Student: The target is RNA 2',3'-cyclic phosphodiesterase from Eubacteriales.

Target sequence: MRVFIAIEFEQHIKDYLNKIQKQVMSYSTDGNFSRPENFHLTLKFIGEVQPSFLGSITAAMAQSVHGIKPFKLRLHNLGNFPRGNKMIIWMGVGGELDVLNLLFNQLETSLGSIGIAKDTRGYSPHITLGREVRLAVPFSKVASAVAIDHQQQIIEVHKISLMESKREEGRLMYIPLHRQPLAD

Starting minibinder: QELIPSLDGHTAEEMFQVFKEYKKENGKGKSDEELIDEFLSQYIQDPEEFEDLYDFILGKVRKEQ

In silico complex, binder last:
């Protein structure tokens, strides 16, 4: 089974991200745009694991949250990762990024202790809106035209989630396997 | 030893070409599914991009067999 660890969003955040995504789509000629129910902030992509290993992963998740109280993130600016003549378009995050980075680093350490390799490239937190995107205008015009409410769309982080990634009837599904509360 | 440099800007087709070299060096005793997962897990942090590339590469491998 293929798994990753993420921050899940409340419905009002997903609804707002979908509003932004629709504006990006209106400037696009092509794209594979994420289903709104799948919006998330990835902490660690793990990949294929045996079901018997899930207990070790959830124990590492429990260790990773030590000393990390619930915290807040905000939506930041649109960004992209170039992929030739297409791109991934994503929503950036702001707010308590020092706490987010601490959580990421503790998670990497705990997962490292059970044999899951650390990512050597550093952490670039982002919320994917679409892949294989081709824009009809330069990205800079899309980024300036799409108004983002940085202050009223608050992501309250209370837990981290172990997610299964699988396709059902051609649709990509993210299924929560375990939810680890942050420290109180 | 770094197996593959930064993939920033690479297309899915370029990723497949890099995967073919990875398979030559690491493929003995592993299925294509295992190799593709292992390869992509080193570079792709986005679950949706991962699944897109996984399906693309697996489809290309099966067509070339």
């Amino acid at each position: 089974m293929r798994v990753f660890i993420a921050i899940e969003f409340e419905q009002h955040i997903k609804d707002y991200l979908n509003k932004i995504q629709k504006q990006v789509m209106s400037y696009s000629t092509d794209g594979n745009f994420s289903r709104p129910e799948n919006f998330h902030l990835t902490l660690k992509f793990i990949g294929e694991v045996q079901p018997s290993f899930l207990g070790s992963i959830t124990a590492a998740m429990a260790q990773s949250v030590h000393g990390i109280k619930p915290f807040k993130l905000r939506l930041h600016n649109l960004g992209n990762f170039p992929r030739g003549n297409k791109m991934i378009i994503w929503m950036g995050v702001g707010g308590e990024l020092d706490v987010l980075n601490l959580l990421f680093n503790q998670l990497e350490t705990s997962l490292g202790s059970i044999g899951i390799a650390k990512d050597t490239r550093g952490y670039s937190p982002h919320i994917t809106l679409g892949r294989e995107v081709r824009l009809a205008v330069p990205f800079s015009k899309v980024a300036s035209a799409v108004a983002i409410d940085h202050q009223q769309q608050i992501i309250e982080v209370h837990k981290i989630s172990l997610m299964e990634s699988k396709r059902e009837e051609g649709r990509l599904m993210y299924i929560p396997l375990h939810r680890q509360p942050l420290a109180d | 030893q770094e197996l593959i440099p930064s993939l920033d800007g690479h297309t899915a087709e370029e990723m497949f070409q890099v995967f073919k070299e990875y398979k030559k060096e690491n493929g003995k005793g592993k299925s294509d599914e295992e190799l593709i997962d292992e390869f992509l897990s080193q570079y792709i942090q986005d679950p949706e991009e991962f699944e897109d590339l996984y399906d693309f590469i697996l489809g290309k491998v099966r067509k070339e067999q």

Tutor: All structures here are models, so every effect on binding is a prediction rather than a measurement.

Student: What does D8L/P47I/E51L do to the binder?

Tutor: Predicted affinity decreases. L8 gives up the salt bridge to target R83. At the start of binder helix 3, P47 rests against target F4, H40, T42, F45 and Y174, whereas I47 misses T42 and Y174. L51 still meets target R2 and L172, but cannot keep glutamate's salt bridge to R2 or hydrogen bond to S165. Any of these losses could contribute.

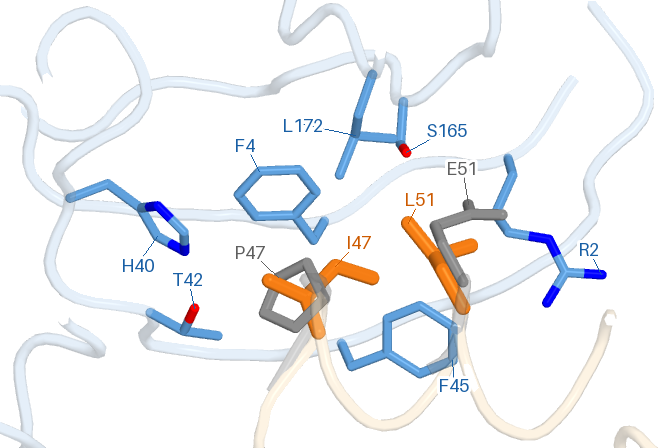
P47I/E51L near target R2, F4, F45 and S165, with old side chains gray, new ones orange and target residues blue. Dashes in these pictures mark polar contacts in a single prediction; the description keeps to bonds found in a majority of the models.

Student: How does I44Q/E49Y compare with the parent sequence?

Tutor: It is a much poorer predicted binder. Loop position 44 only grazes the target either way. Y49 retains contact with target I88 and reaches R131 and E132, but sacrifices the salt bridge to R83. That charge pair may matter more than the ring's new contacts, though other interactions slip too.

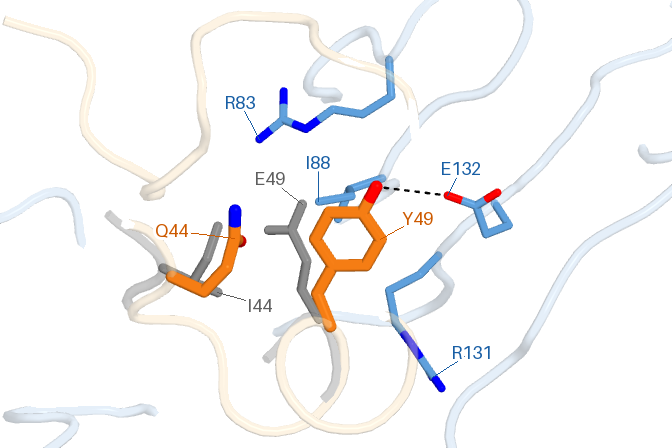
I44Q/E49Y beside target R83, I88, R131 and E132.

Student: And E48D/E51Y?

Tutor: The modelled interface deteriorates sharply, leaving no reliable placement for the binder. In the parent sequence, binder E48 pairs with target R131 and hydrogen-bonds to S34, while E51 pairs with R2. One acid gets shorter and the other becomes a bulky neutral ring, but I cannot separate their effects.

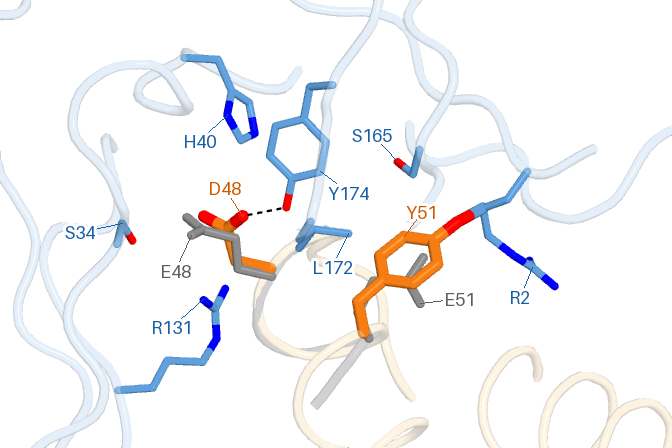
E48D/E51Y with target R2, S34, R131 and S165.

Student: What happens with L7R/D52E?

Tutor: This variant is a poorer predicted binder. L7 hardly reaches target R83, while R7 presses against it, bringing positive charges together. D52 bridges target R131 and R167; the longer E52 keeps R131 and bonds to N32, but loses R167 and approaches the acidic E132. Repulsion at either site is a possible cause.

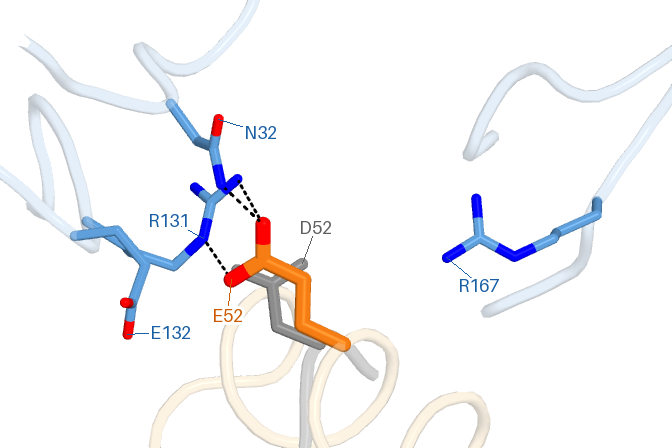
D52E among target N32, R131, E132 and R167.

Student: What about E51D/D52N?

Tutor: Predicted affinity decreases steeply, and the binder's position becomes uncertain. Both residues sit in helix 3, facing arginines. D51 may be too short to reproduce glutamate's links to target R2 and S165, and neutral N52 cannot form salt bridges with R131 and R167.

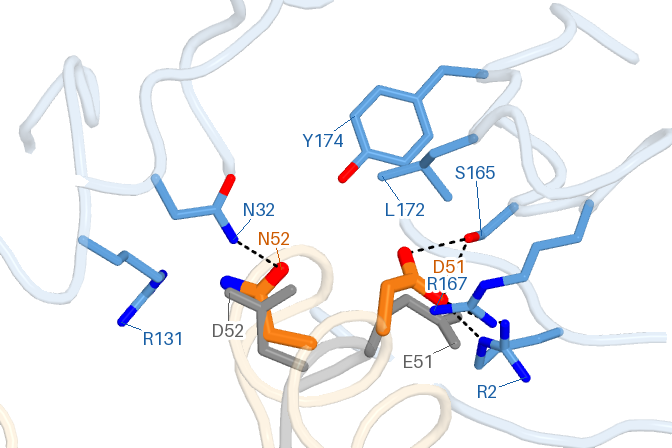
E51D/D52N with target R2, R131, S165 and R167.

Student: How does H10K/Q45R/E48D fare?

Tutor: The modelled interface improves, and this becomes the parent sequence. Position 10 stays marginal. In the loop before helix 3, R45 turns glutamine's hydrogen bond with target D119 into a salt bridge, despite lying near the positive R121. D48 loses the S34 bond and R131 salt bridge, but nestles against T128 and adds a hydrogen bond to Y174. Binder E51 also picks up target R167. No mutation earns the credit alone, but D48 is evidently tolerable, which casts suspicion on E51Y in the earlier pairing.

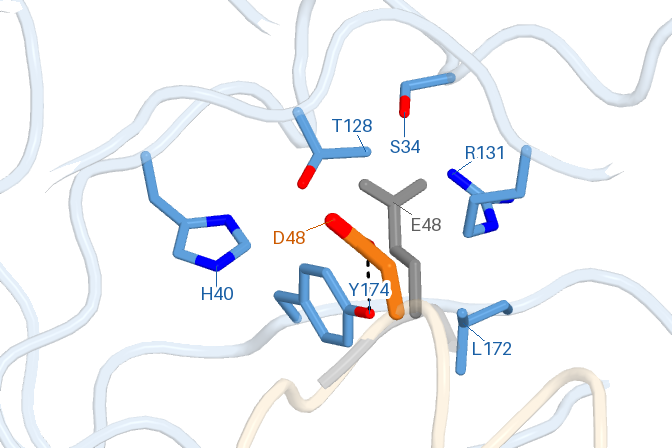
E48D near target S34, T128, R131 and Y174.

Student: What comes of G9Q/Y54Q?

Tutor: Predicted affinity is essentially unchanged, so the parent sequence stays. G9 only skims the target, while Q9 makes a backbone hydrogen bond with target G84. Position 54 brushes target R2 with either side chain. Gains near the binder's first loop may offset contacts lost along helix 3.

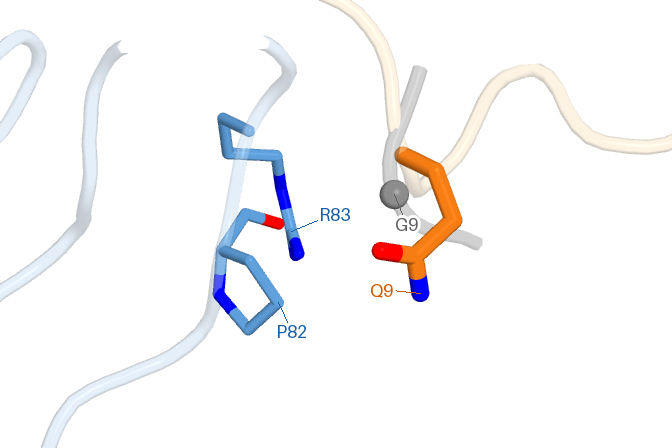
G9Q beside target P82 and R83.

Student: And P47K/F50K/E51L?

Tutor: That gives a far poorer predicted binder, with no dependable pose. P47 and F50 normally cover target F45, with P47 also against F4 and F50 against R2. Lysines would put charge on this aromatic patch, near an arginine, while L51 removes the acid that pairs with target R2 and R167. Each is a plausible liability.

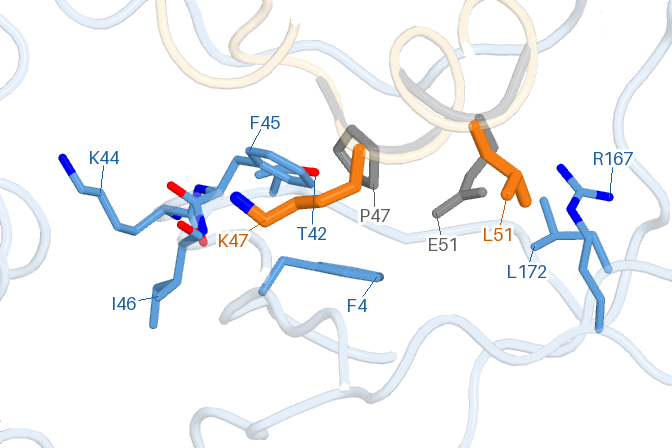
P47K/E51L laid onto the parent's pose, near target F4, F45, R167 and L172.

Student: What does P47D/E49D do?

Tutor: The modelled interface deteriorates greatly, and the binder shifts. D47 hydrogen-bonds to target T42 and still touches F45, but leaves F4 and H40. D49 keeps the salt bridge with target R83 yet loses I88, and binder R45 parts from target D119. A hydrogen bond probably compensates poorly for placing a carboxylate among aromatic rings.

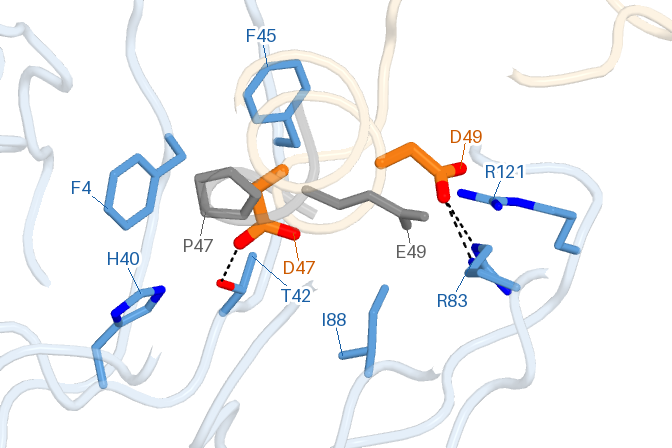
P47D/E49D with target F4, T42, F45, R83 and I88.

Student: How about D8Q/P47F?

Tutor: Predicted affinity decreases substantially. Q8 loses the salt bridge that D8 makes with target R121 in this parent sequence. F47 keeps target F4 and F45 and extends to R2, S165 and Y174, but abandons H40 and T42. Binder E51 also loses target R167. I infer that hydrophobicity alone is insufficient at 47, and that proline's compact shape matters.

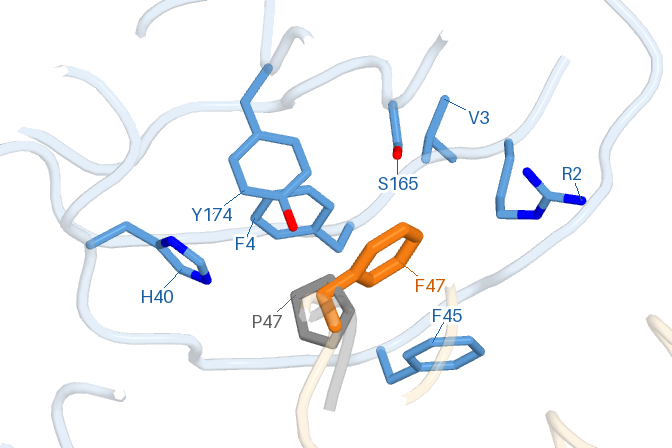
P47F among target R2, F4, H40, F45 and Y174.

Student: What is the result of R45Y/P47E?

Tutor: It is a much poorer predicted binder, and its pose moves. Y45 forfeits the salt bridge with target D119 and makes little contact. E47 hydrogen-bonds to target H40 and T42 but loses F4, while binder D48 loses its bonds to target Y174. As with aspartate, an acid seems a poor substitute for proline, although the lost arginine may share the blame.

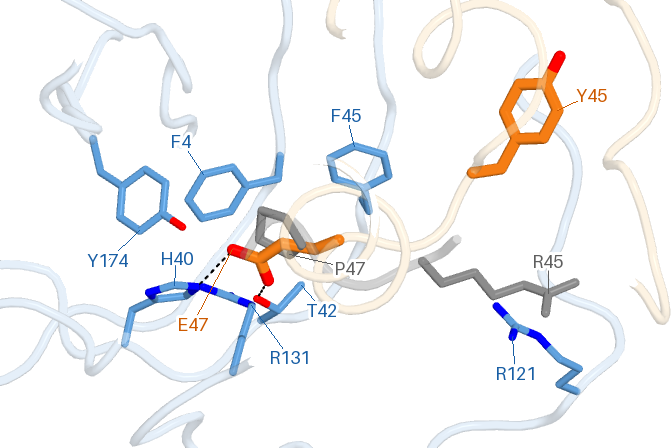
R45Y/P47E near target F4, H40, T42 and F45.

Student: And D8K/T11S/D48E?

Tutor: The modelled interface holds about level, and the parent sequence is kept. K8 drops the salt bridge with target R121, and position 11 remains peripheral. E48 recovers its links to target S34 and R131, trading away T128 and a bond to Y174. Either acid appears workable at 48, and the charge at 8 looks dispensable.

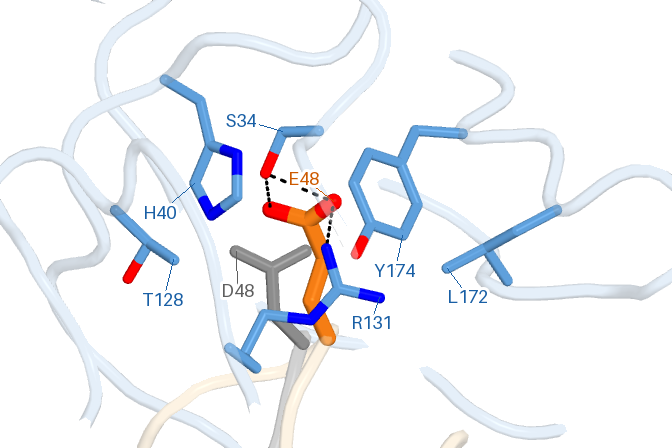
D48E near target S34, T128, R131 and Y174.

Student: What happens with D37H/S41L?

Tutor: Predicted affinity increases, making this the new parent sequence. Both mutations lie in binder helix 2. D37 pairs with target R2 but sits close to the like-charged target E48. H37 gives up that salt bridge, instead resting against target E48 and bonding to its backbone. S41 has no lasting contact, whereas L41 packs against target F45. Relieved repulsion and extra nonpolar contact could both help.

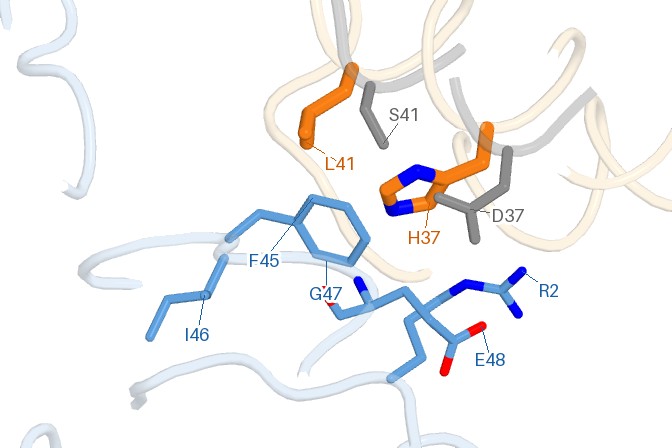
D37H/S41L beside target R2, F45 and E48.

Student: How does P47V/Y54K compare?

Tutor: The modelled interface deteriorates. V47 keeps target F4, F45 and Y174 but loses H40 and T42, and binder D48 loses its backbone bond to Y174. K54 replaces a ring lying against target R2 with a like charge. Both the looser fit and the repulsion may count.

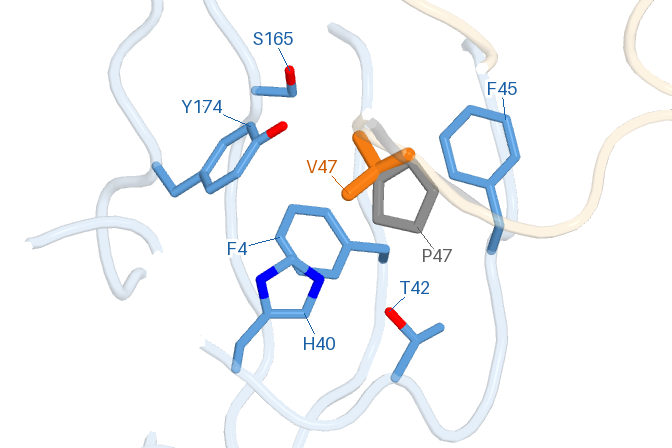
P47V with target F4, H40, T42, F45 and Y174.

Student: What about R45S/F50V/D52W?

Tutor: Predicted affinity decreases drastically, with no trustworthy pose to inspect. Serine cannot preserve the salt bridge to target D119, valine offers less surface than F50 to target R2 and F45, and tryptophan replaces the acid that engages N32 and R131. Which matters most is unresolved.

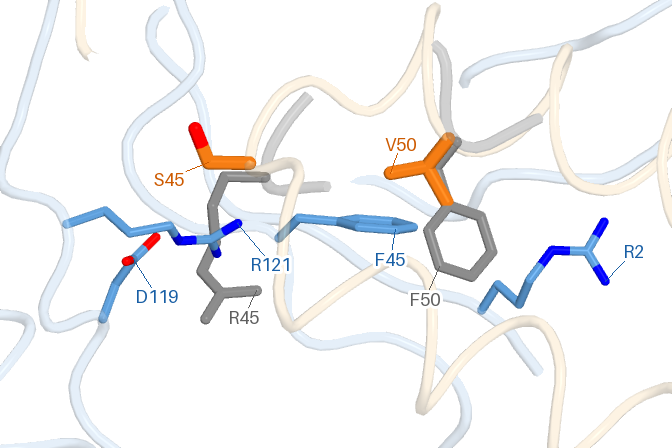
R45S/F50V near target R2, F45, D119 and R121.

Student: And D46N/D52E?

Tutor: It is a comparable predicted binder, so the parent sequence stands. N46 loses aspartate's hydrogen bond to target T128. E52 preserves the links to target N32 and R131, although it again approaches E132. This tolerance suggests L7R contributed to the earlier decline, though that parent sequence differed.

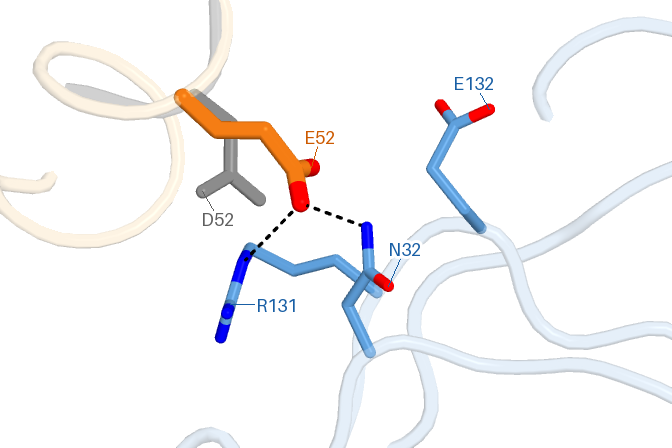
D52E beside target N32, R131 and E132.

Student: Which design is best overall?

Tutor: The one carrying H10K/D37H/S41L/Q45R/E48D. It is a far better predicted binder than the starting design, with a confidently modelled interface.

Final sequence: QELIPSLDGKTAEEMFQVFKEYKKENGKGKSDEELIHEFLLQYIRDPDEFEDLYDFILGKVRKEQ

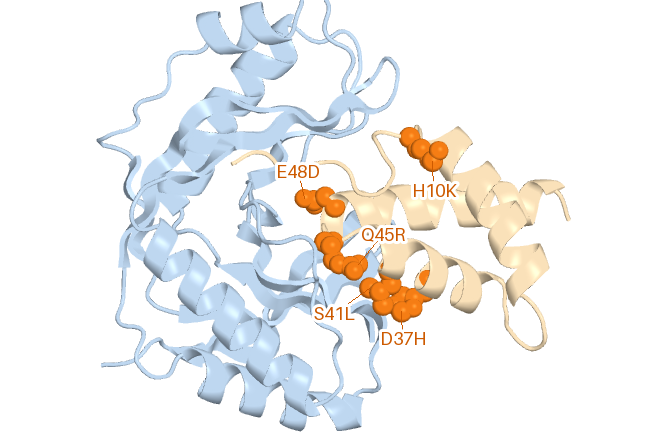
The final complex, with the target pale blue, the binder pale orange and side chains that differ from the start as orange spheres.

Student: What does this target want from a binder?

Tutor: The predictions favor a nonpolar center bordered by acids, though the mutations come in groups, so individual roles are inferred. Binder P47 fits against target F4, H40, T42, F45 and Y174, and every variant replacing it fares worse. F50 and L41 add cover over target F45.

Around them, the models favor either acid at binder positions 48 and 52 near target R131, E49 facing R83, and E51 facing R2. Binder R45 complements target D119, and H37 suits the neighborhood of target E48. Binder positions 8 to 11 and 46 appear more forgiving.

The predictions argue against charged or bulky residues at 47, losing the ring at 50, removing the acids at 49, 51 or 52, and placing positive charges at 7 or 54, beside the target's arginines.